Q: A lone tyrosine sits in this site, among strand residues that include histidines and isoleucines. It belongs to UPF0235 protein ENI37_04780 from Chloroflexota, possibly shown as a single domain, and the binder is a nanobody.

Target: MKGLRVTEAEDGCTFGVHVVPRSRRDTVVGLYGEALKVRLAAPPVEGKANRALRVFLAGRLGVTVGAVEIISGHASRHKIVHVTGVQTAQVHALLSDEHR

Starting nanobody: QVQLVESGGGLVQAGDSLRLSCAASGRTFGLIEMGWFRQAPGKERERVASINLFFGETDYADSVKGRFTISRDNAKRTLYLQMNTLKPEDTAVYYCAAIDYRKRQYWGQGTQVTVSS

Computed backbone of the complex, before any changes:
């Protein structure tokens, strides 16, 4: 069984996120293949889901929202996210608390 | 700094198959997408196929759908293009390309594919 694919870059980490919008609340639900599966309450309208994802991840990783960038998949449920100032262990730890 | 080196080009007959390879080296961990482009004499460079390196999602130009398949071996850091049912109009220099998380673009030197009738 493969875990979350996290690639370490010069200034942080890059990983995939599969987003399920219009959910009851924002939470990590596990894996989608090698990507992080995240439920978001926000609708998939006019960047609302993208903003909600960035805020959610920033809170969980202990960084500013500005440190979280969606670098691919802005209009897709399959997003590539880069987070500045985090290590791979911090990103993997997102899977340890599925209800936050 | 990423280096891309294509191989596998050559002269083939219409209807033949050919497999291109692109070896990536250097700081490849930051790459998010790779693809193949081609340029025939006197024409603009066009996208042939691309692949998302995190989800494996592929996209193809209409002219090659059903005949060409892009794939990647992450362990070998190698991108492939399987080209089946080749036509004379596929004749071009084929380029490997990559984009990293900062949106920087990297290009190979190209490999010639020539399809005779």
């Amino acid at each position: 069984m493969k875990g979350l694919r996290v690639t370490e870059a010069e200034d942080g980490c890059t990983f995939g996120v599969h987003v399920v919008p219009r959910s009851r609340r924002d939470t990590v639900v596990g894996l989608y293949g090698e990507a992080l599966k995240v439920r978001l309450a926000a609708p998939p309208v006019e960047g609302k889901a993208n903003r909600a994802l960035r805020v959610f991840l920033a809170g969980r990783l202990g960084v500013t929202v500005g440190a979280v960038e969606i670098i691919s998949g802005h209009a897709s449920r399959h997003k590539i996210v880069h987070v500045t100032g985090v290590q791979t262990a911090q990103v993997h730890a997102l899977l340890s608390d599925e209800h936050r | 700094q990423v280096q891309l080196v294509e191989s596998g080009g050559g002269l083939v007959q219409a209807g033949d198959s050919l497999r291109l390879s692109c070896a990536a080296s250097g700081r490849t961990f930051g790459l998010i997408e790779m693809g193949w482009f081609r340029q025939a004499p006197g024409k603009e460079r066009e996208r042939v196929a691309s692949i998302n390196l995190f989800f494996g999602e592929t996209d193809y130009a209409d002219s090659v759908k059903g005949r060409f398949t892009i794939s990647r071996d992450n362990a070998k850091r190698t991108l492939y293009l399987q080209m089946n049912t080749l036509k004379p109009e596929d004749t071009a220099v084929y380029y490997c390309a990559a984009i990293d998380y900062r949106k920087r673009q990297y290009w190979g030197q190209g490999t010639q594919v020539t399809v005779s009738s």

How do the two meet?

A: Every structure and outcome here is predicted rather than measured. Numbering runs sequentially along each chain, without an antibody scheme. The nanobody's three binding loops, CDR1 to CDR3, lie mainly against the target's strands. Each candidate is built on the current lead, initially the starting design, and compared with it.

Q: What comes of mutating the binder's Leu53 to Lys in CDR2 and Tyr101 to Ile in CDR3?

A: The candidate ranks far worse, with no reliable pose. Leu53 only grazes the target's Arg5, where lysine could bring like charges together. Tyr101 rests against the target's Ala9, Asp11 and His82 and hydrogen-bonds to Asp11, which isoleucine cannot do. Either mutation could be responsible.

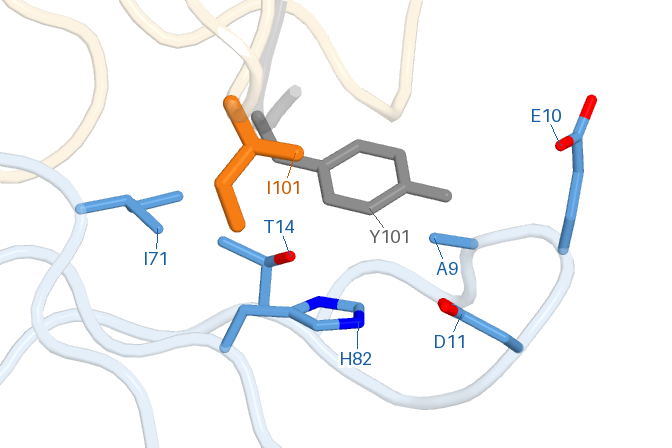
Tyr101 to Ile, laid onto the earlier design's pose near the target's Ala9, Asp11 and His82, with the old side chain gray, the new one orange and target residues blue. In every panel, a dashed line is a polar contact in that particular model; only those that persist from model to model count as bonds in the text.

Q: And Phe29 to Ser in CDR1, with Gln105 to Asp in CDR3?

A: The modelled interface improves greatly, and this becomes the current lead. Ser29 keeps the backbone hydrogen bond to the target's Thr7 and adds a bond to the backbone of Glu8, so a small polar side chain may suit this edge. Position 105 has no lasting target contact either way, but the credit cannot be divided.

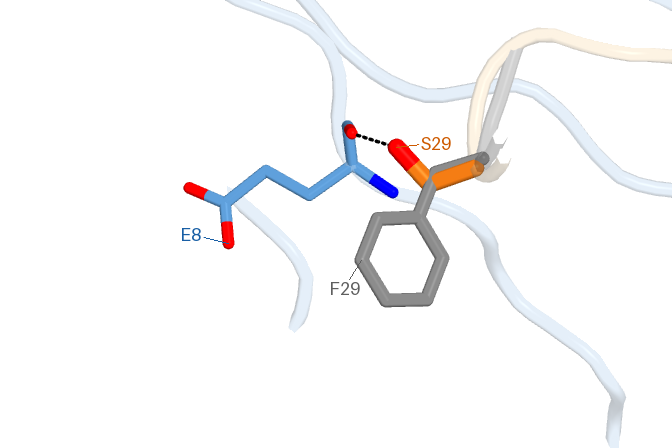
Phe29 to Ser beside the target's Glu8.

Q: What about Ile32 to Val in CDR1, with Phe55 to Trp in CDR2?

A: It ranks worse. Val32 keeps the target's Ile80 but loses Ile71. Phe55 lies against the target's Gly16, Val17, Ala35, His78 and Lys79; tryptophan extends to His18 and Tyr32 and trades packing on Lys79 for a hydrogen bond to its backbone. Other contacts form, but the binder's Ser29 loses its bonds and Phe54 leaves Thr7, suggesting that the larger ring shifts the fit.

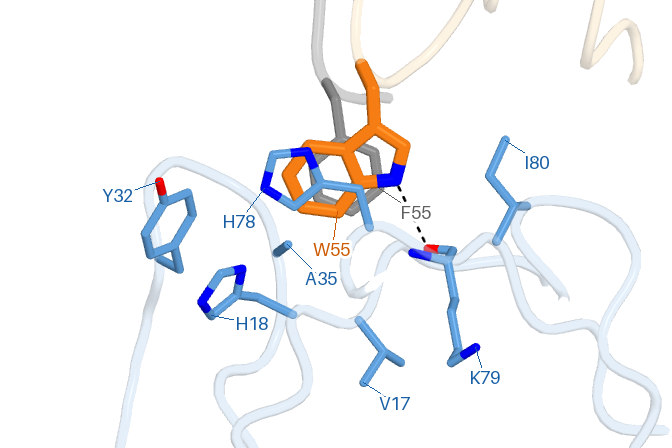
Phe55 to Trp among the target's His18, Tyr32, Ala35 and His78.

Q: How does Ile32 to Val fare alone?

A: It is inferior by the score. Valine still touches the target's Ile71 and Ile80, so the contacts offer no clear explanation. Being a carbon smaller, it may fill this hydrophobic patch less snugly.

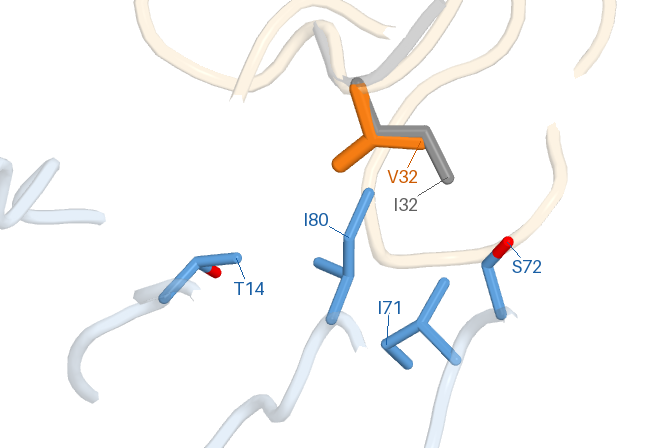
Ile32 to Val by the target's Ile71 and Ile80.

Q: What happens with Glu33 to His in CDR1?

A: The modelled interaction gets stronger, and His33 joins the current lead. Glutamate makes no consistent target contact, whereas histidine both leans on the target's Ser72 and hydrogen-bonds to it. A ring with a polar group seems well matched to that exposed hydroxyl.

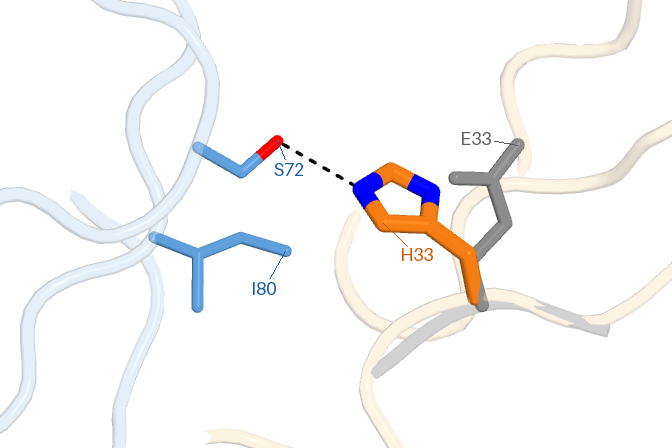
Glu33 to His near the target's Ser72 and Ile80.

Q: And His33 to Asn, with Phe54 to His in CDR2?

A: The modelled interface deteriorates sharply. Asn33 no longer engages the target's Ser72. Phe54 spans the target's Arg5, Thr7, Thr14, Phe15 and Ile80, while the smaller histidine lets go of Arg5 and Thr7. The binder's Ser29 also loses its bond to Thr7. Both mutations remove contacts, so both may contribute.

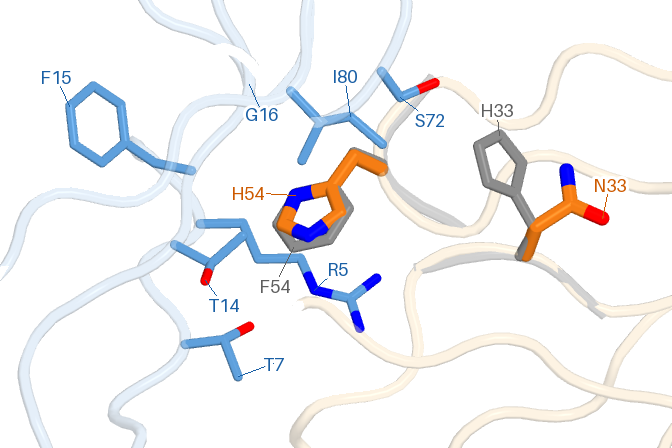
Phe54 to His and His33 to Asn, with the target's Arg5, Thr7, Phe15 and Ser72.

Q: What does Phe55 to Leu do?

A: It ranks far worse, and no dependable pose emerges. Leucine is still hydrophobic, but probably lacks the broad, flat face that phenylalanine lays over the target's Gly16 and its neighbours. Glycine has no side chain, which leaves room for a ring to approach the strand.

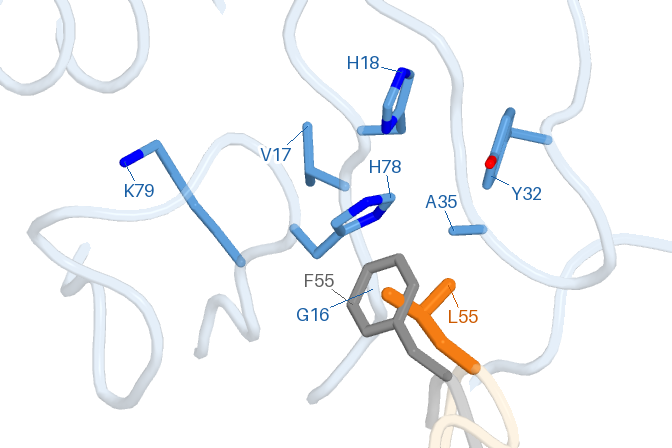
Phe55 to Leu near the target's Gly16, Val17 and His78.

Q: How about Phe54 to Gln, with Arg102 to His in CDR3?

A: The modelled interaction gets much weaker. Of the target residues under Phe54, glutamine retains only Ile80. Arg102 forms a salt bridge with the target's Asp11, which the shorter, mostly neutral histidine merely brushes. The binder's Ser29 loses its bond to Thr7 too. Lost packing and lost charge pairing are both plausible causes.

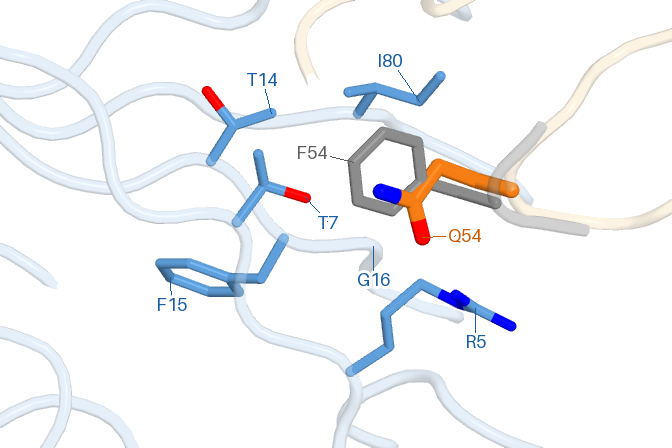
Phe54 to Gln by the target's Thr14, Phe15 and Ile80.

Q: And Ser29 to Ala with His33 to Tyr?

A: It ranks about level, so the current lead stays. Ala29 keeps the backbone bond to the target's Thr7 but drops the bond to Glu8. Tyr33 packs and hydrogen-bonds with the target's Ser72 as histidine does, while the binder's Lys103 slips off Ile71. Unless opposing effects cancel, the Glu8 bond is dispensable and either polar ring serves at position 33.

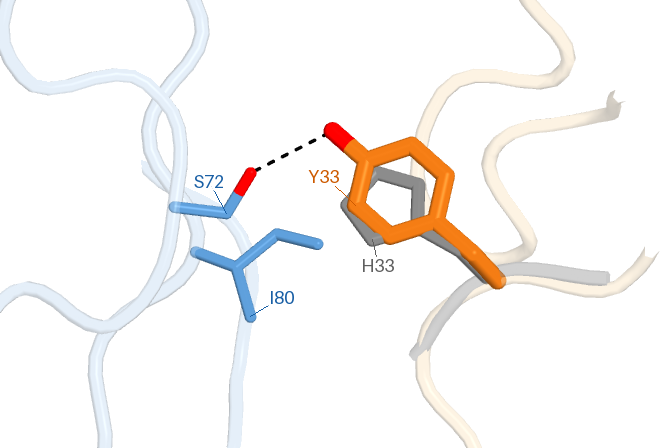
His33 to Tyr near the target's Ser72 and Ile80.

Q: What follows from Asn52 to Gln in CDR2, with Tyr101 to Thr?

A: This candidate is far inferior by the score. Gln52 settles against the target's Ile80, which asparagine hardly reaches. Thr101 touches the target's Thr14, giving up Ala9, Asp11 and His82. New links appear, including a salt bridge from the binder's Lys103 to Glu69, but Ser29 and Phe54 leave Thr7 and His33 stops packing on Ser72. The gains apparently cannot repay these losses.

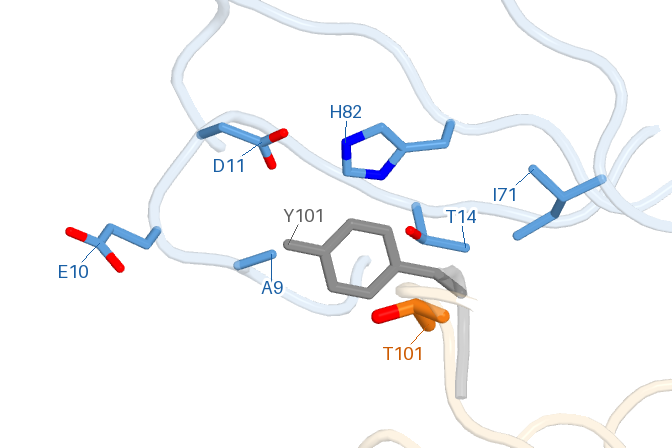
Tyr101 to Thr among the target's Ala9, Asp11, Thr14 and His82.

Q: And Phe55 to Arg?

A: The modelled interface deteriorates badly, leaving no trustworthy pose. A flexible, charged side chain is probably a poor substitute for a ring against the target's Val17 and Ala35, especially with the positive Lys79 nearby.

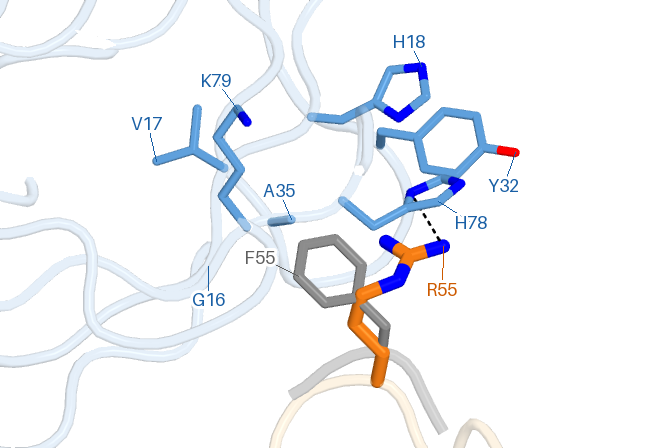
Phe55 to Arg near the target's Val17, Ala35 and Lys79.

Q: What about Leu53 to Ile with Phe54 to Asn?

A: It ranks far worse, and the binder cannot be placed with confidence. Leu53 has little target contact to lose, though a branch nearer the backbone might alter the loop. Asparagine is small and polar for the stretch from the target's Arg5 to Ile80 that Phe54 covers, making it the likelier, though unproven, cause.

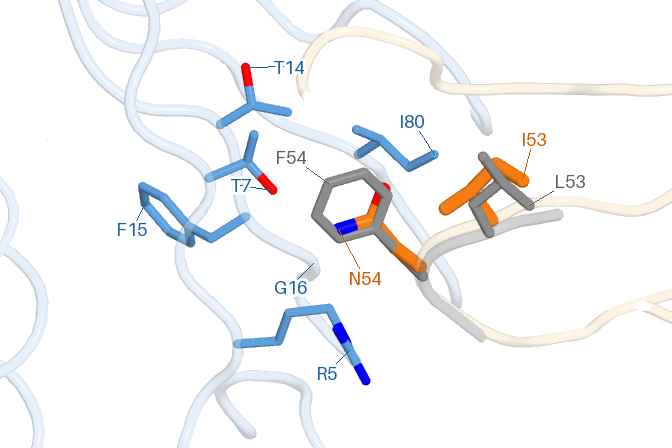
Phe54 to Asn and Leu53 to Ile by the target's Arg5, Phe15 and Ile80.

Q: How does Ser29 to Arg fare with Phe55 to Trp?

A: The modelled interaction gets weaker. Arg29 only skims the target's Thr7, without serine's hydrogen bonds. Trp55 again reaches the target's His18 and Tyr32 and bonds to the Lys79 backbone, while the binder's Phe54 leaves Thr7 and Tyr101 loses its bond to Asp11. Tryptophan's wider reach brings no net gain in either pairing, though its own effect is not isolated.

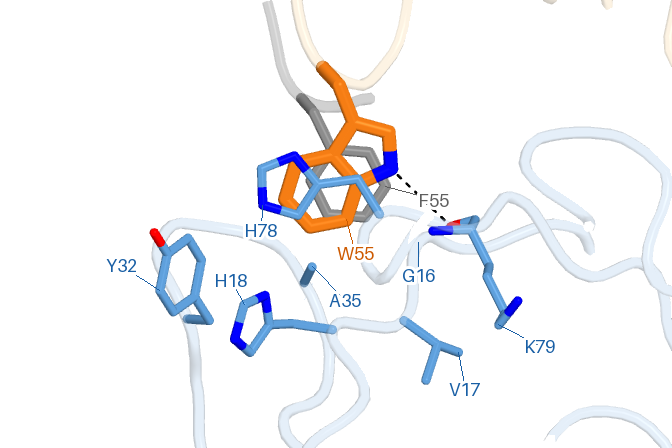
Phe55 to Trp by the target's His18, Tyr32 and Lys79.

Q: And Phe55 to Val?

A: By the score it is far inferior, with no settled pose. Valine is presumably too short to span the target's Gly16, Ala35 and His78. Taken with leucine and arginine, this points to a need for an aromatic ring.

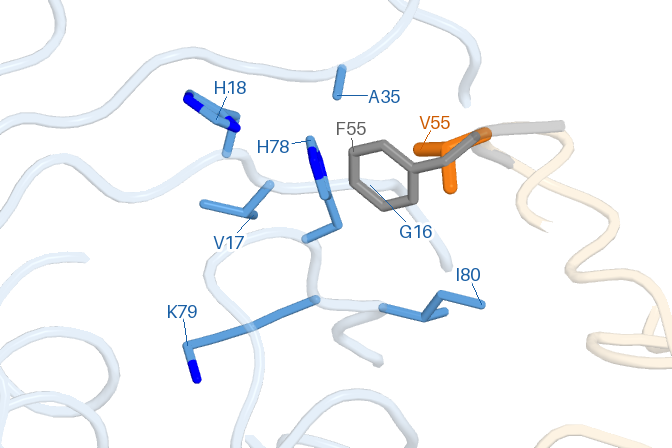
Phe55 to Val near the target's Gly16, Ala35 and His78.

Q: What comes of Phe54 to Tyr, with Ile99 to Lys in CDR3?

A: The modelled interface improves, and both mutations enter the current lead. Tyr54 keeps the packing against the target's Arg5, Thr14, Phe15 and Ile80, and now hydrogen-bonds to Thr7. Position 99 has no persistent target contact before or after. The binder's Lys103 gains a salt bridge with Glu69, while Ser29 loses its bond to Thr7 and Tyr101 its bond to Asp11. Adding a hydroxyl while keeping the ring plausibly helps, but Lys99 may contribute indirectly.

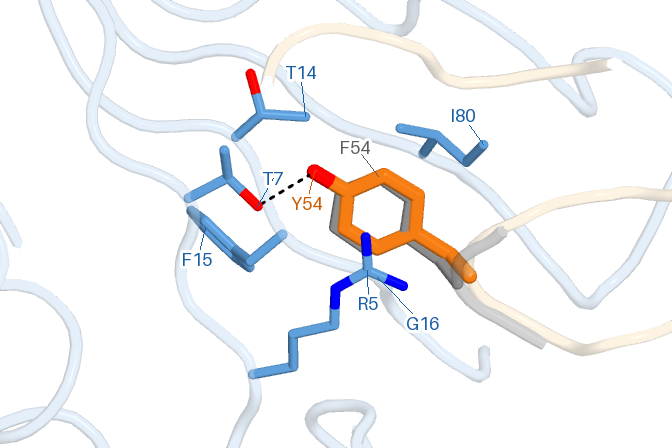
Phe54 to Tyr among the target's Arg5, Thr7, Thr14, Phe15 and Ile80.

Q: And Tyr101 to His?

A: It ranks far worse. Histidine lies against the target's Ala9 and His82 just as tyrosine does, so the contacts do not account for the drop. The larger ring may simply cover that surface better, which would also fit the isoleucine and threonine results.

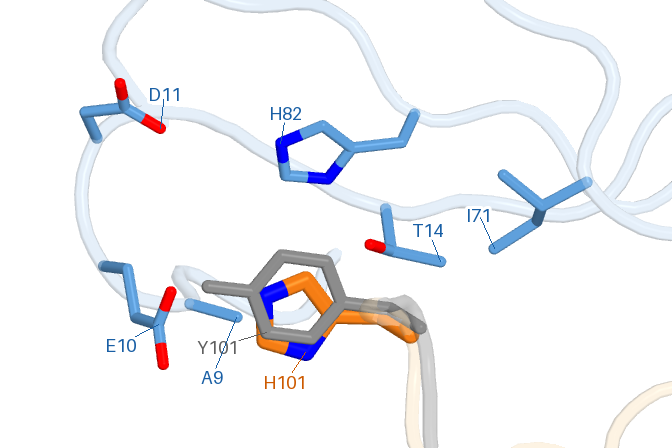
Tyr101 to His by the target's Ala9 and His82.

Q: What about His33 to Leu with Tyr101 to Ile?

A: The modelled interaction gets far weaker, and the pose is uncertain. Leucine cannot supply histidine's hydrogen bond to the target's Ser72, and isoleucine takes away the ring lying on Ala9 and His82. Either loss could matter.

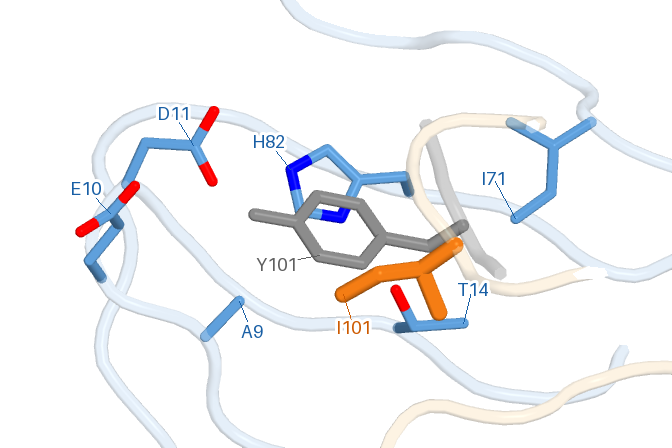
Tyr101 to Ile near the target's Ala9, Thr14 and His82.

Q: And Asn52 to Asp with Tyr54 to Leu?

A: The modelled interface deteriorates steeply, with no convincing pose. Asn52 is only lightly in touch with the target's Ile80, and aspartate puts a charge near that hydrophobic residue. Leu54 lacks both tyrosine's ring and the hydroxyl available to the target's Thr7. Their effects cannot be separated.

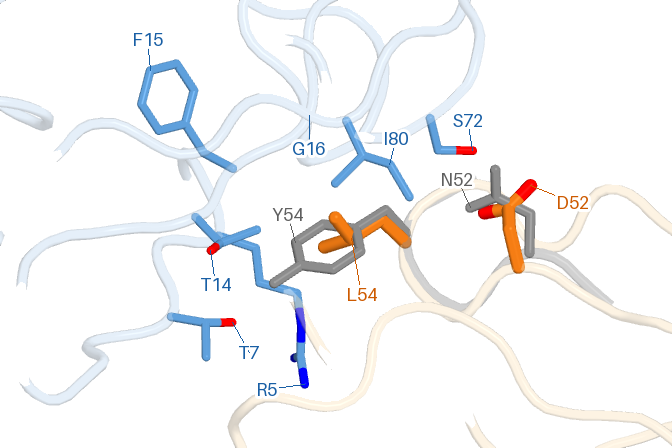
Tyr54 to Leu and Asn52 to Asp, with the target's Thr7, Phe15, Ser72 and Ile80.

Q: Which design comes out best overall?

A: The one carrying Phe29 to Ser, Glu33 to His, Phe54 to Tyr, Ile99 to Lys and Gln105 to Asp. It ranks far better than the start, and its interface is confidently predicted.

Final nanobody: QVQLVESGGGLVQAGDSLRLSCAASGRTSGLIHMGWFRQAPGKERERVASINLYFGETDYADSVKGRFTISRDNAKRTLYLQMNTLKPEDTAVYYCAAKDYRKRDYWGQGTQVTVSS

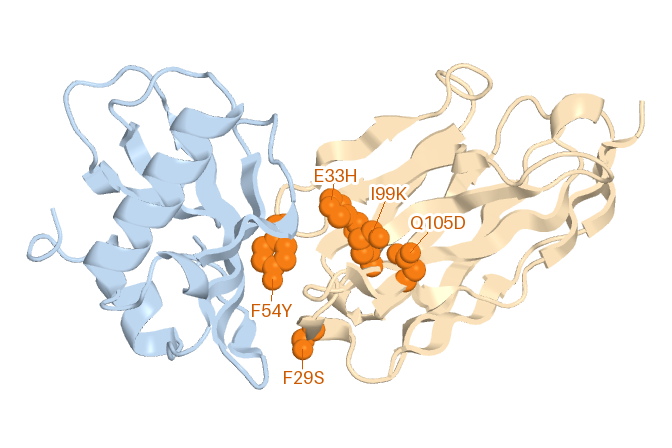
The final complex, target pale blue and binder pale orange, with side chains that differ from the start as orange spheres.

Q: What does this target want from a binder?

A: The predictions favor aromatic rings spread across its strands. The clearest preferences are the binder's Phe55, over the target's Gly16, Val17, Ala35, His78 and Lys79, and Tyr101, against Ala9 and His82. Position 54 appears to suit phenylalanine or tyrosine over the target's Thr14, Phe15 and Ile80, with tyrosine also bonding to Thr7. Position 32 favors isoleucine against the target's Ile71 and Ile80, position 33 a polar ring for Ser72, and position 29 probably a small residue.

Around that core, the binder's Arg27 and Lys103 pair with the target's Glu10 and Glu69, and its Glu57 bonds to His78, though no mutation tests these.

The predictions argue against leucine, valine or arginine at 55, histidine at 101 and valine at 32. On the less direct evidence of paired mutations, they also discourage smaller or non-aromatic residues at 54, isoleucine or threonine at 101, and tryptophan at 55, despite its wider reach.